Side chains at the interface of a minibinder and a Tim44-like protein

The target is a Tim44-like domain-containing protein from Bacillota, and the sequence used may be just one domain of it.

Target sequence: MEDFNEAMFKTKVDNIFVKLYTCIMKGDLTDVRHFISEELYNNYINKINELISHNKRQMYDEINVKNTMIINRKILEDKEIIDVEIVSRYMDYIIDINTGDLISGDDTRRIERRNILRFEKKLNTKDFGIVRKCPGCGASINVNNTGKCEYCDTIFNLDDYDYILVSINVN

The starting design is a minibinder of 63 residues: KPSERALVRLAFIIFARENPDFDLVPVDDDDDDDDDFRYYRFDNEYYAEQFRKILKELEKENQ

Structure prediction before any mutation:
């Protein structure tokens, strides 16, 4: 396990948080897709699609981030789990995409919000149940910790996994 | 006639559709914040220019 750099992790957390809110404003989660879990993606994309079906867009103006704190860090089974509290401020409102008019919320004052975010990172584990094609020979193989195809010895990437956001809740 | 705020929001909707790959990045050394909050800006001046161009066009269309 590599040494943990808390400052770099907090910067990454802040960037993922802001990128998620920016993607919501775009109505498109493409840029944040790889930083969030499938379950979280489905939750947000459903909310985004419902807004789009009513010609609405969620807006977050003047986003600021304060005081990101690690509140829990543990190893559970074969993964590292980090819980983070983030304090942020932004204007939170919904507009009509055809007129730009305010539908709900307040576009004159930033609110302060506290969120608990959970991040997970896989630690030296095989992806059981995942069948991948070897880029060297095309054989169906299980991903393993060595990153080496057992049939042709082609080396493939071991470092695909980083911290991903799996949940975000209002505190 | 649309308000100035409504035109800014419409400009953002159009801008984001035409420039879907923009990002927001933190402002370096934001020492004058009264409470240590970090502010964010477009990751590239090109996007700020595109946004302003779209807004100016909308303002002309809605005089």
């Amino acid at each position: 396990m590599e040494d943990f750099n808390e400052a770099m992790f907090k910067t990454k957390v802040d960037n993922i948080f802001v990128k998620l809110y920016t993607c919501i404003m775009k109505g498109d989660l493409t840029d944040v897709r790889h930083f969030i879990s499938e379950e979280l993606y489905n939750n947000y994309i459903n909310k985004i699609n419902e807004l789009i079906s009513h010609n609405k867009r969620q807006m977050y103006d003047e986003i600021n981030v304060k005081n990101t704190m690690i509140i829990n860090r543990k190893i559970l089974e074969d993964k590292e789990i980090i819980d983070v509290e983030i304090v942020s401020r932004y204007m939170d409102y919904i507009i009509d995409i055809n007129t730009g008019d305010l539908i709900s919320g307040d576009d004159t004052r930033r609110i302060e919000r506290r969120n608990i975010l959970r991040f997970e990172k896989k630690l030296n584990t095989k992806d059981f149940g995942i069948v991948r094609k070897c880029p060297g020979c095309g054989a169906s193989i299980n991903v393993n910790n060595t990153g080496k195809c057992e049939y042709c010895d082609t080396i493939f990437n071991l470092d695909d996994y980083d911290y991903i956001l799996v949940s975000i809740n209002v505190n | 006639k649309p308000s100035e705020r409504a035109l800014v929001r419409l400009a953002f909707i159009i801008f984001a559709r035409e420039n879907p790959d923009f990002d927001l990045v933190p402002v370096d050394d934001d020492d004058d914040d009264d409470d240590d909050f970090r502010y964010y800006r477009f990751d590239n001046e090109y996007y700020a220019e595109q946004f302003r161009k779209i807004l100016k066009e909308l303002e002309k269309e809605n005089q």

The site spans helices, strands and loops of the target. The binder's first helix lies against target Met25, Met59, Ile95 and the loop around Gly100, with binder Arg5 and Arg9 forming salt bridges to target Asp107. Binder loops reach the target helix bearing Val18, Thr22 and Lys26, and the strand around Asn64.

All structures and binding effects described here are computed, and none has been measured. Each trial makes a substitution in the template, meaning the best design so far.

Trial 1. What does Y39P do in a binder loop, where Tyr39 rests against target Asn64?

Result: Predicted binding is improved. Pro39 only grazes target Ile63 and Asn64, and binder Arg9 loses contact with target Tyr93, but neighbouring Tyr40 gains a backbone-to-backbone hydrogen bond with target Ile63. Proline restricts the backbone and may hold the loop in a shape suited to that pairing. Y39P enters the template.

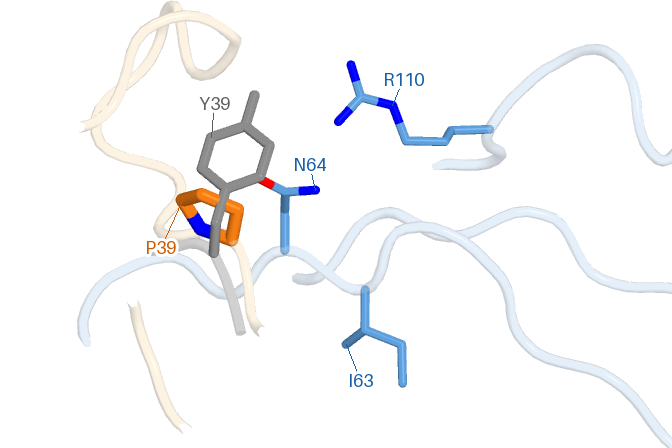
Y39P beside target Ile63, Asn64 and Arg110, with the old side chain gray, the new one orange and target residues blue, as in all the close-ups. Throughout, dashed lines are the polar contacts of just the one model drawn; a bond that most other predictions lack is treated as absent in the text.

Trial 2. How does the design respond to F12L in the first helix?

Result: Predicted affinity is much lower. Phe12 packs against target Met25 and Met59, whereas the leucine variant cannot be placed on the target with confidence. Flexible methionines fit well around an aromatic face, and leucine is probably too small to fill the same space. Phe12 stays.

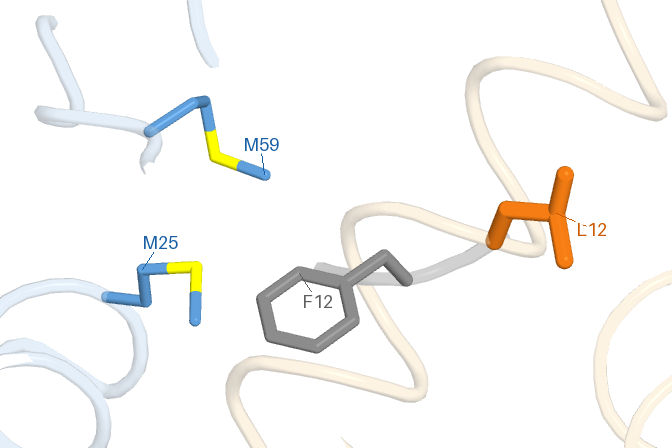
F12L with target Met25 and Met59, the variant laid onto the template's pose.

Trial 3. What follows from V27W, at a loop position with no steady target contact?

Result: Predicted affinity is higher, and the pose shifts. Trp27 lies against target Glu62 and Ile63, while its backbone hydrogen-bonds to the Ile63 backbone and to Asn64. Binder Pro26 now meets target Val18, Asp29 hydrogen-bonds to target Asn64, and Arg9 regains target Tyr93. In exchange, binder Leu24 leaves Val18 and Phe37 leaves Asn64 and Val65. The broad indole ring plausibly anchors the loop where its backbone can pair with the target. V27W joins Y39P in the template.

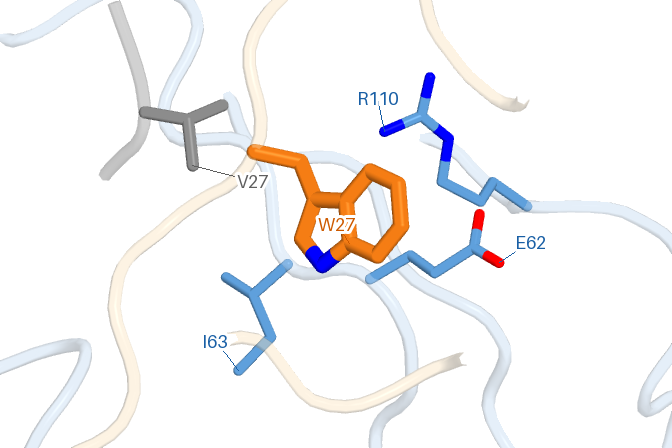
V27W with target Glu62, Ile63 and Arg110, the old binder laid onto the new pose.

Trial 4. What is the effect of Y46E in the binder's second helix?

Result: Predicted binding is reduced. Neither residue contacts the target steadily, yet the pose moves. Binder Trp27 loses its packing on target Glu62 and its backbone bond to Ile63, and Pro26 leaves target Val18. Some starting contacts return, including the salt bridge from binder Asp35 to target Arg89. The effect seems indirect, perhaps because tyrosine supports the binder's own fold. Tyr46 is kept.

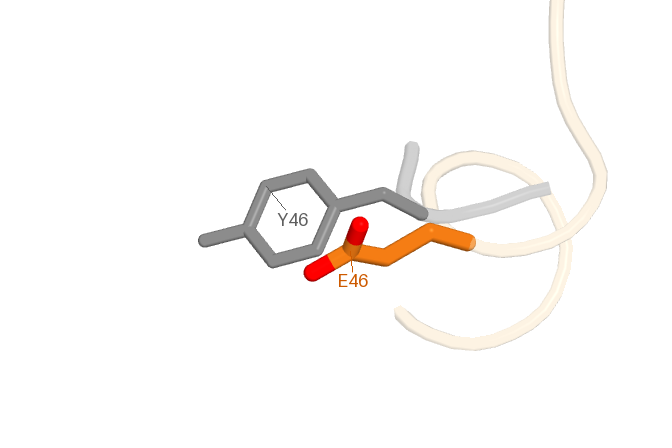
Y46E, with no target residue near enough to be drawn.

Trial 5. How does P26Q fare, at a loop residue that touches target Val18?

Result: Predicted binding is essentially unchanged. Gln26 trades Val18 for target Val65, packing against it and hydrogen-bonding to its backbone. Binder Leu24 and Tyr40 pick up target Met25, while Phe22 loses target Thr22 and Asp29 loses its bond to Asn64. Gains and losses appear to cancel, and the template retains Pro26.

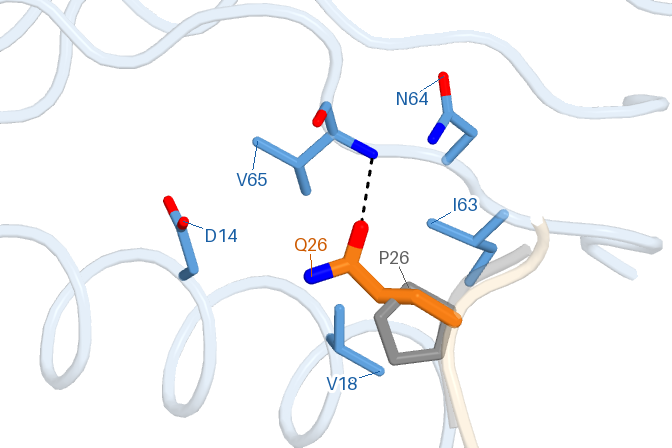
P26Q with target Asp14, Val18, Ile63, Asn64 and Val65.

Trial 6. What happens with Y47D, also in the second helix?

Result: Predicted affinity stays about the same. Neither tyrosine nor aspartate has a steady target contact here. Elsewhere, binder Tyr40 gains target Met25 and Leu10 loses target Asn98. Position 47 thus accepts an acidic residue, although the contacts do not explain why it differs from position 46. The template stands.

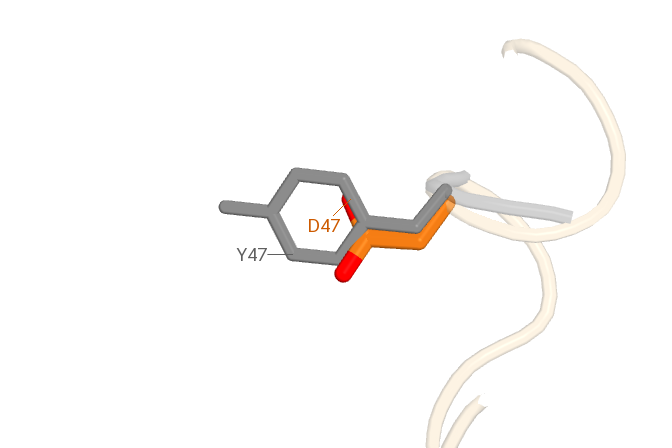
Y47D, with no target residue within drawing range.

Trial 7. What does R5K do to a first-helix residue facing target Asp107?

Result: Predicted binding is about level with the template. Arg5 forms both a salt bridge with Asp107 and a hydrogen bond to its backbone. Lys5 keeps only the salt bridge, while binder Leu24 and Tyr40 gain target Met25. A positive charge may be enough here, without arginine's extra hydrogen-bond donors. Arg5 remains.

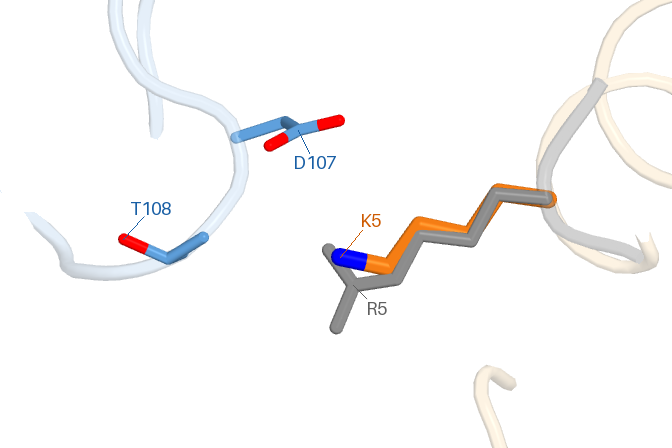
R5K with target Asp107 and Thr108.

Trial 8. How does the design take D28E, which lengthens an acidic side chain in a binder loop?

Result: There is no clear change in predicted affinity. Both residues merely brush target Asn64 and Arg110, so the extra reach yields no salt bridge with the arginine. Binder Tyr40 gains target Met25, but the substitution is not carried forward.

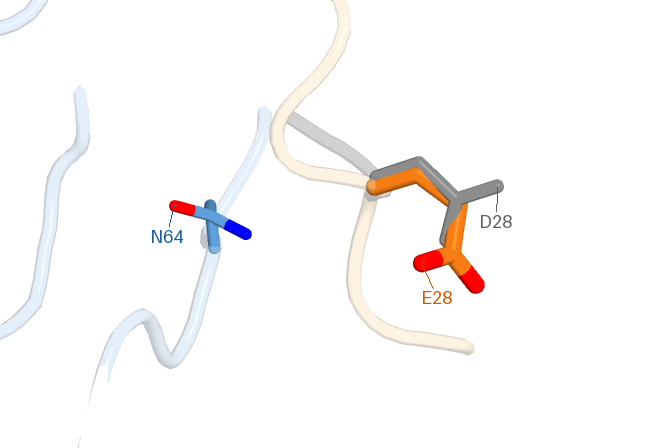
D28E beside target Asn64.

Trial 9. What comes of I13L, next to Phe12 in the first helix?

Result: Predicted binding is practically unchanged. Ile13 packs against target Arg57 and Ile95. Leu13 keeps Arg57 and exchanges Ile95 for Ile97, while binder Leu10 loses target Asn98. This largely nonpolar patch seems to accept either branching pattern. The template keeps Ile13.

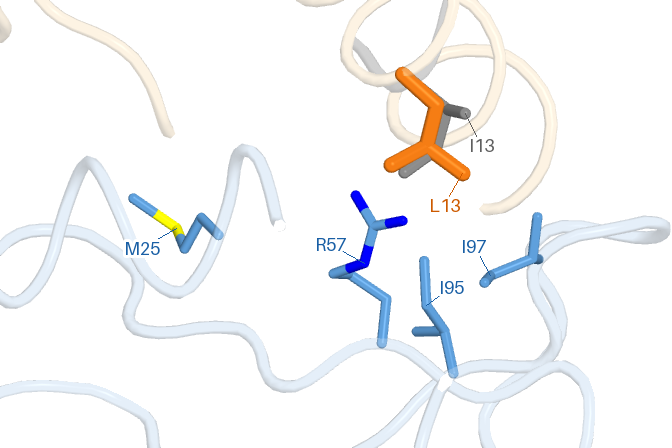
I13L with target Met25, Arg57, Ile95 and Ile97.

Trial 10. What is the outcome of L24V, at a loop residue lying on target Thr22?

Result: Predicted affinity is lower. Val24 still touches Thr22, and binder Pro39 even gains a backbone-to-backbone hydrogen bond with target Glu62, so the contacts do not account for the decline. Valine is shorter and branches closer to the backbone, which might bury less surface or suit the loop's shape less well. Leu24 is retained.

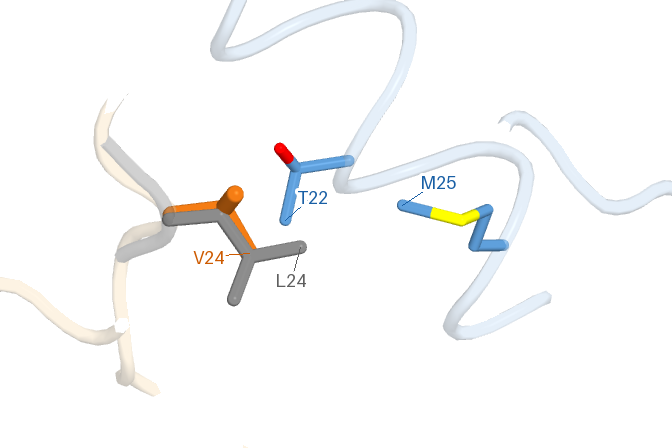
L24V with target Thr22 and Met25.

Trial 11. How does W27K affect the loop beside target Glu62?

Result: Predicted binding is reduced, and the pose shifts. Although lysine could in principle pair with Glu62, it makes no steady target contact, and the packing and backbone bonds of Trp27 disappear. Binder Pro26, Asp29 and Pro39 also lose their contacts with target Val18, Asn64 and Asp61, respectively. New packing by binder Leu24, Asp36 and Phe37 evidently does not compensate. Since valine also fails to engage here, the large ring is probably what seats the loop. Trp27 stays.

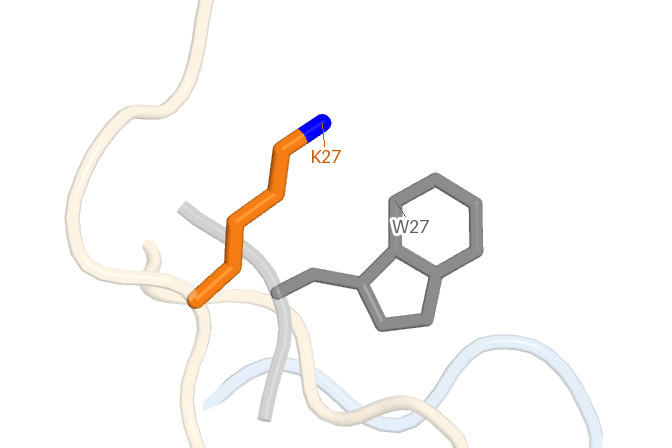
W27K, with the old binder laid onto the new pose and no target residue close enough to be drawn.

Trial 12. What does F12L do now that the template includes Trp27?

Result: Once again, predicted affinity is far lower. The packing of Phe12 on target Met25 and Met59 gives way to a complex with no reliable pose. The contacts of the Trp27 loop apparently cannot make up for the ring, and Phe12 is kept.

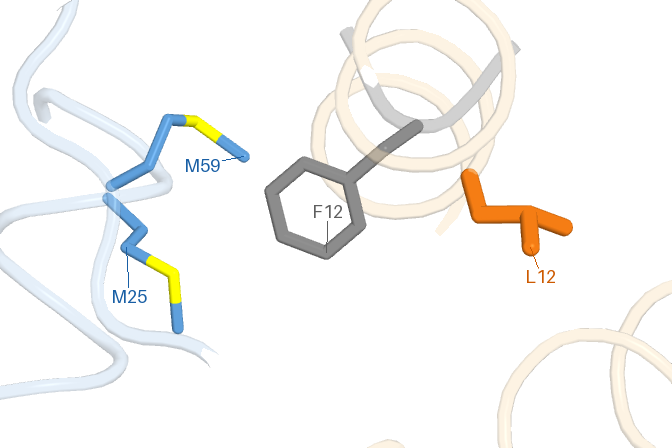
F12L in the Trp27 template, with target Met25 and Met59.

Trial 13. What happens when I13V shortens this first-helix side chain?

Result: Predicted binding is roughly unchanged. Where Ile13 packs against target Arg57 and Ile95, Val13 only skims Ile95 and Ile97. Binder Ala16 gains target Lys26, and Leu10 loses target Gly100. With leucine and valine both tolerated, an exact fit seems less important here than at position 12. Ile13 remains.

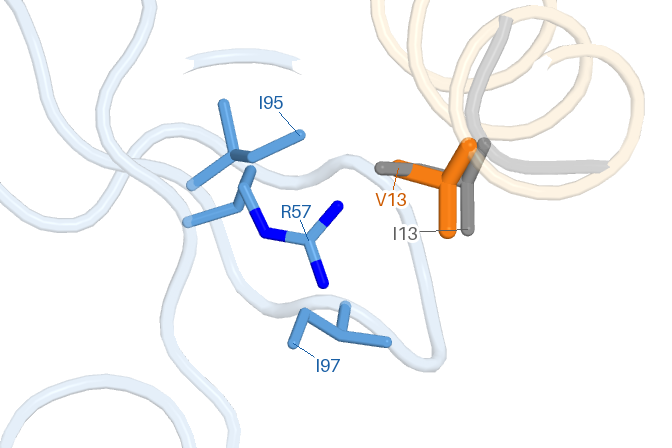
I13V with target Arg57, Ile95 and Ile97.

Trial 14. How does A16F fare, further along the first helix?

Result: Predicted affinity falls below that of the template. Ala16 scarcely reaches target Lys26, whereas Phe16 packs against target Lys26 and Asp28. Meanwhile, binder Leu10 loses target Asn98 and Ile13 loses target Ile95. A bulky ring against these charged residues may nudge the helix away from better contacts. Ala16 is retained.

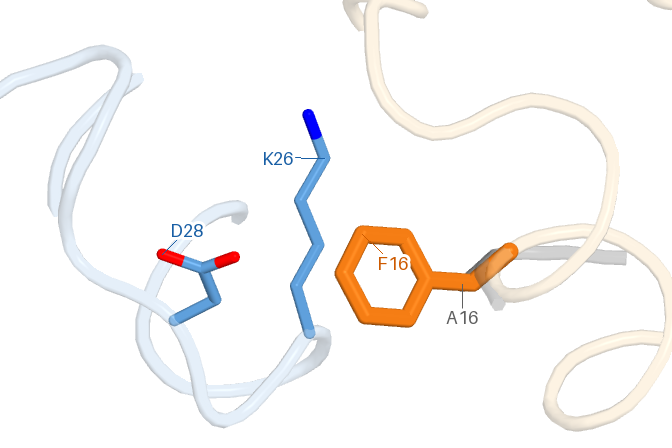
A16F with target Lys26 and Asp28.

Trial 15. What is the effect of D23Q, at a loop residue facing target Lys19?

Result: Predicted binding is much the same. The salt bridge from Asp23 to Lys19 becomes a hydrogen bond from Gln23, and binder Leu24 and Tyr40 gain target Met25. A neutral polar partner appears sufficient for this lysine. The template keeps Asp23.

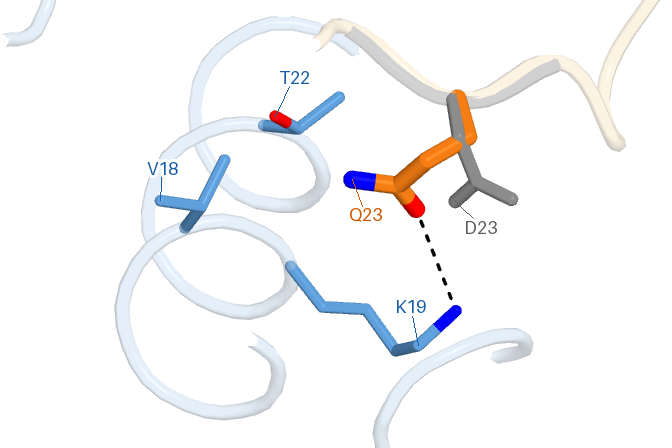
D23Q with target Val18, Lys19 and Thr22.

Trial 16. What follows from D21E in the same loop?

Result: Predicted affinity is about unchanged. Asp21 makes only glancing contact with target Lys26 and Asp31. The longer Glu21 brings its negative charge near Asp31 without an evident penalty, perhaps because water or nearby Lys26 softens the repulsion. Asp21 stays.

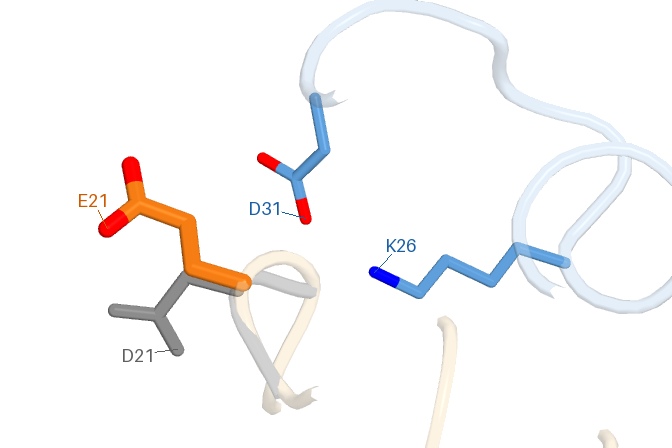
D21E with target Lys26 and Asp31.

Trial 17. What does F37Y do, adding a hydroxyl to a ring in a binder loop?

Result: Predicted binding shows no real change. Phe37 hardly touches target Asp61 and Tyr93, whereas Tyr37 hydrogen-bonds to both. Binder Pro39 also gains a backbone bond with target Glu62, and Leu24 and Tyr40 gain target Met25. New hydrogen bonds replace bonds to water, which may explain the lack of net benefit. The substitution is not adopted.

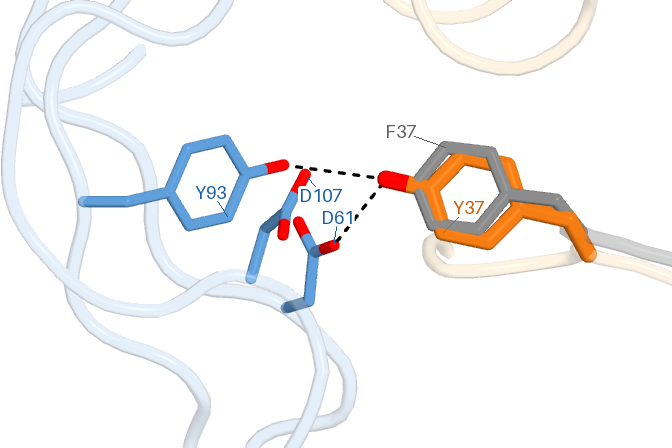
F37Y with target Asp61, Tyr93 and Asp107.

The best design overall is Y39P/V27W, which has higher predicted affinity than the start and a confidently modelled interface.

Final sequence: KPSERALVRLAFIIFARENPDFDLVPWDDDDDDDDDFRPYRFDNEYYAEQFRKILKELEKENQ

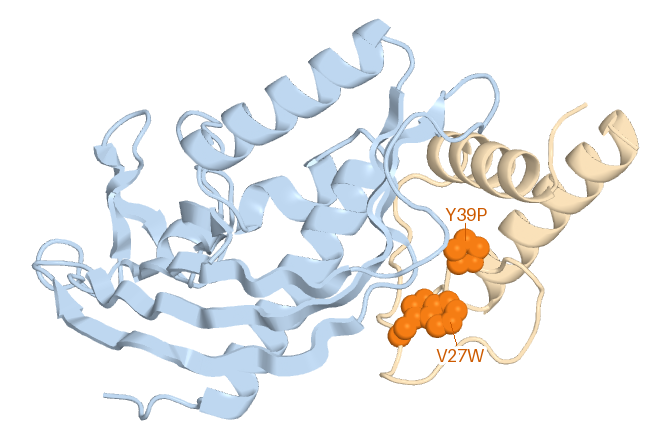
The whole final complex, with the target pale blue, the binder pale orange and the Y39P/V27W side chains as orange spheres.

On this target, the predictions favor phenylalanine at binder position 12 against target Met25 and Met59, and tryptophan at 27 against target Glu62 and Ile63, where the loop can form backbone hydrogen bonds. They also favor proline over tyrosine at 39, and leucine over valine at 24 beside target Thr22. Binder Ala6, Arg9 and Leu10 cover the target loop around Gly100, but are not varied in these trials.

There is more freedom at binder position 5, where either arginine or lysine pairs with target Asp107, at 13, which accepts isoleucine, leucine or valine, and at 23, where aspartate or glutamine meets target Lys19. Extra hydrogen bonds from 26 or 37 bring no clear predicted gain. The predictions argue most strongly against leucine at 12, and also against lysine at 27, a bulky ring at 16, and glutamate at 46, even though that position has no steady contact with the target.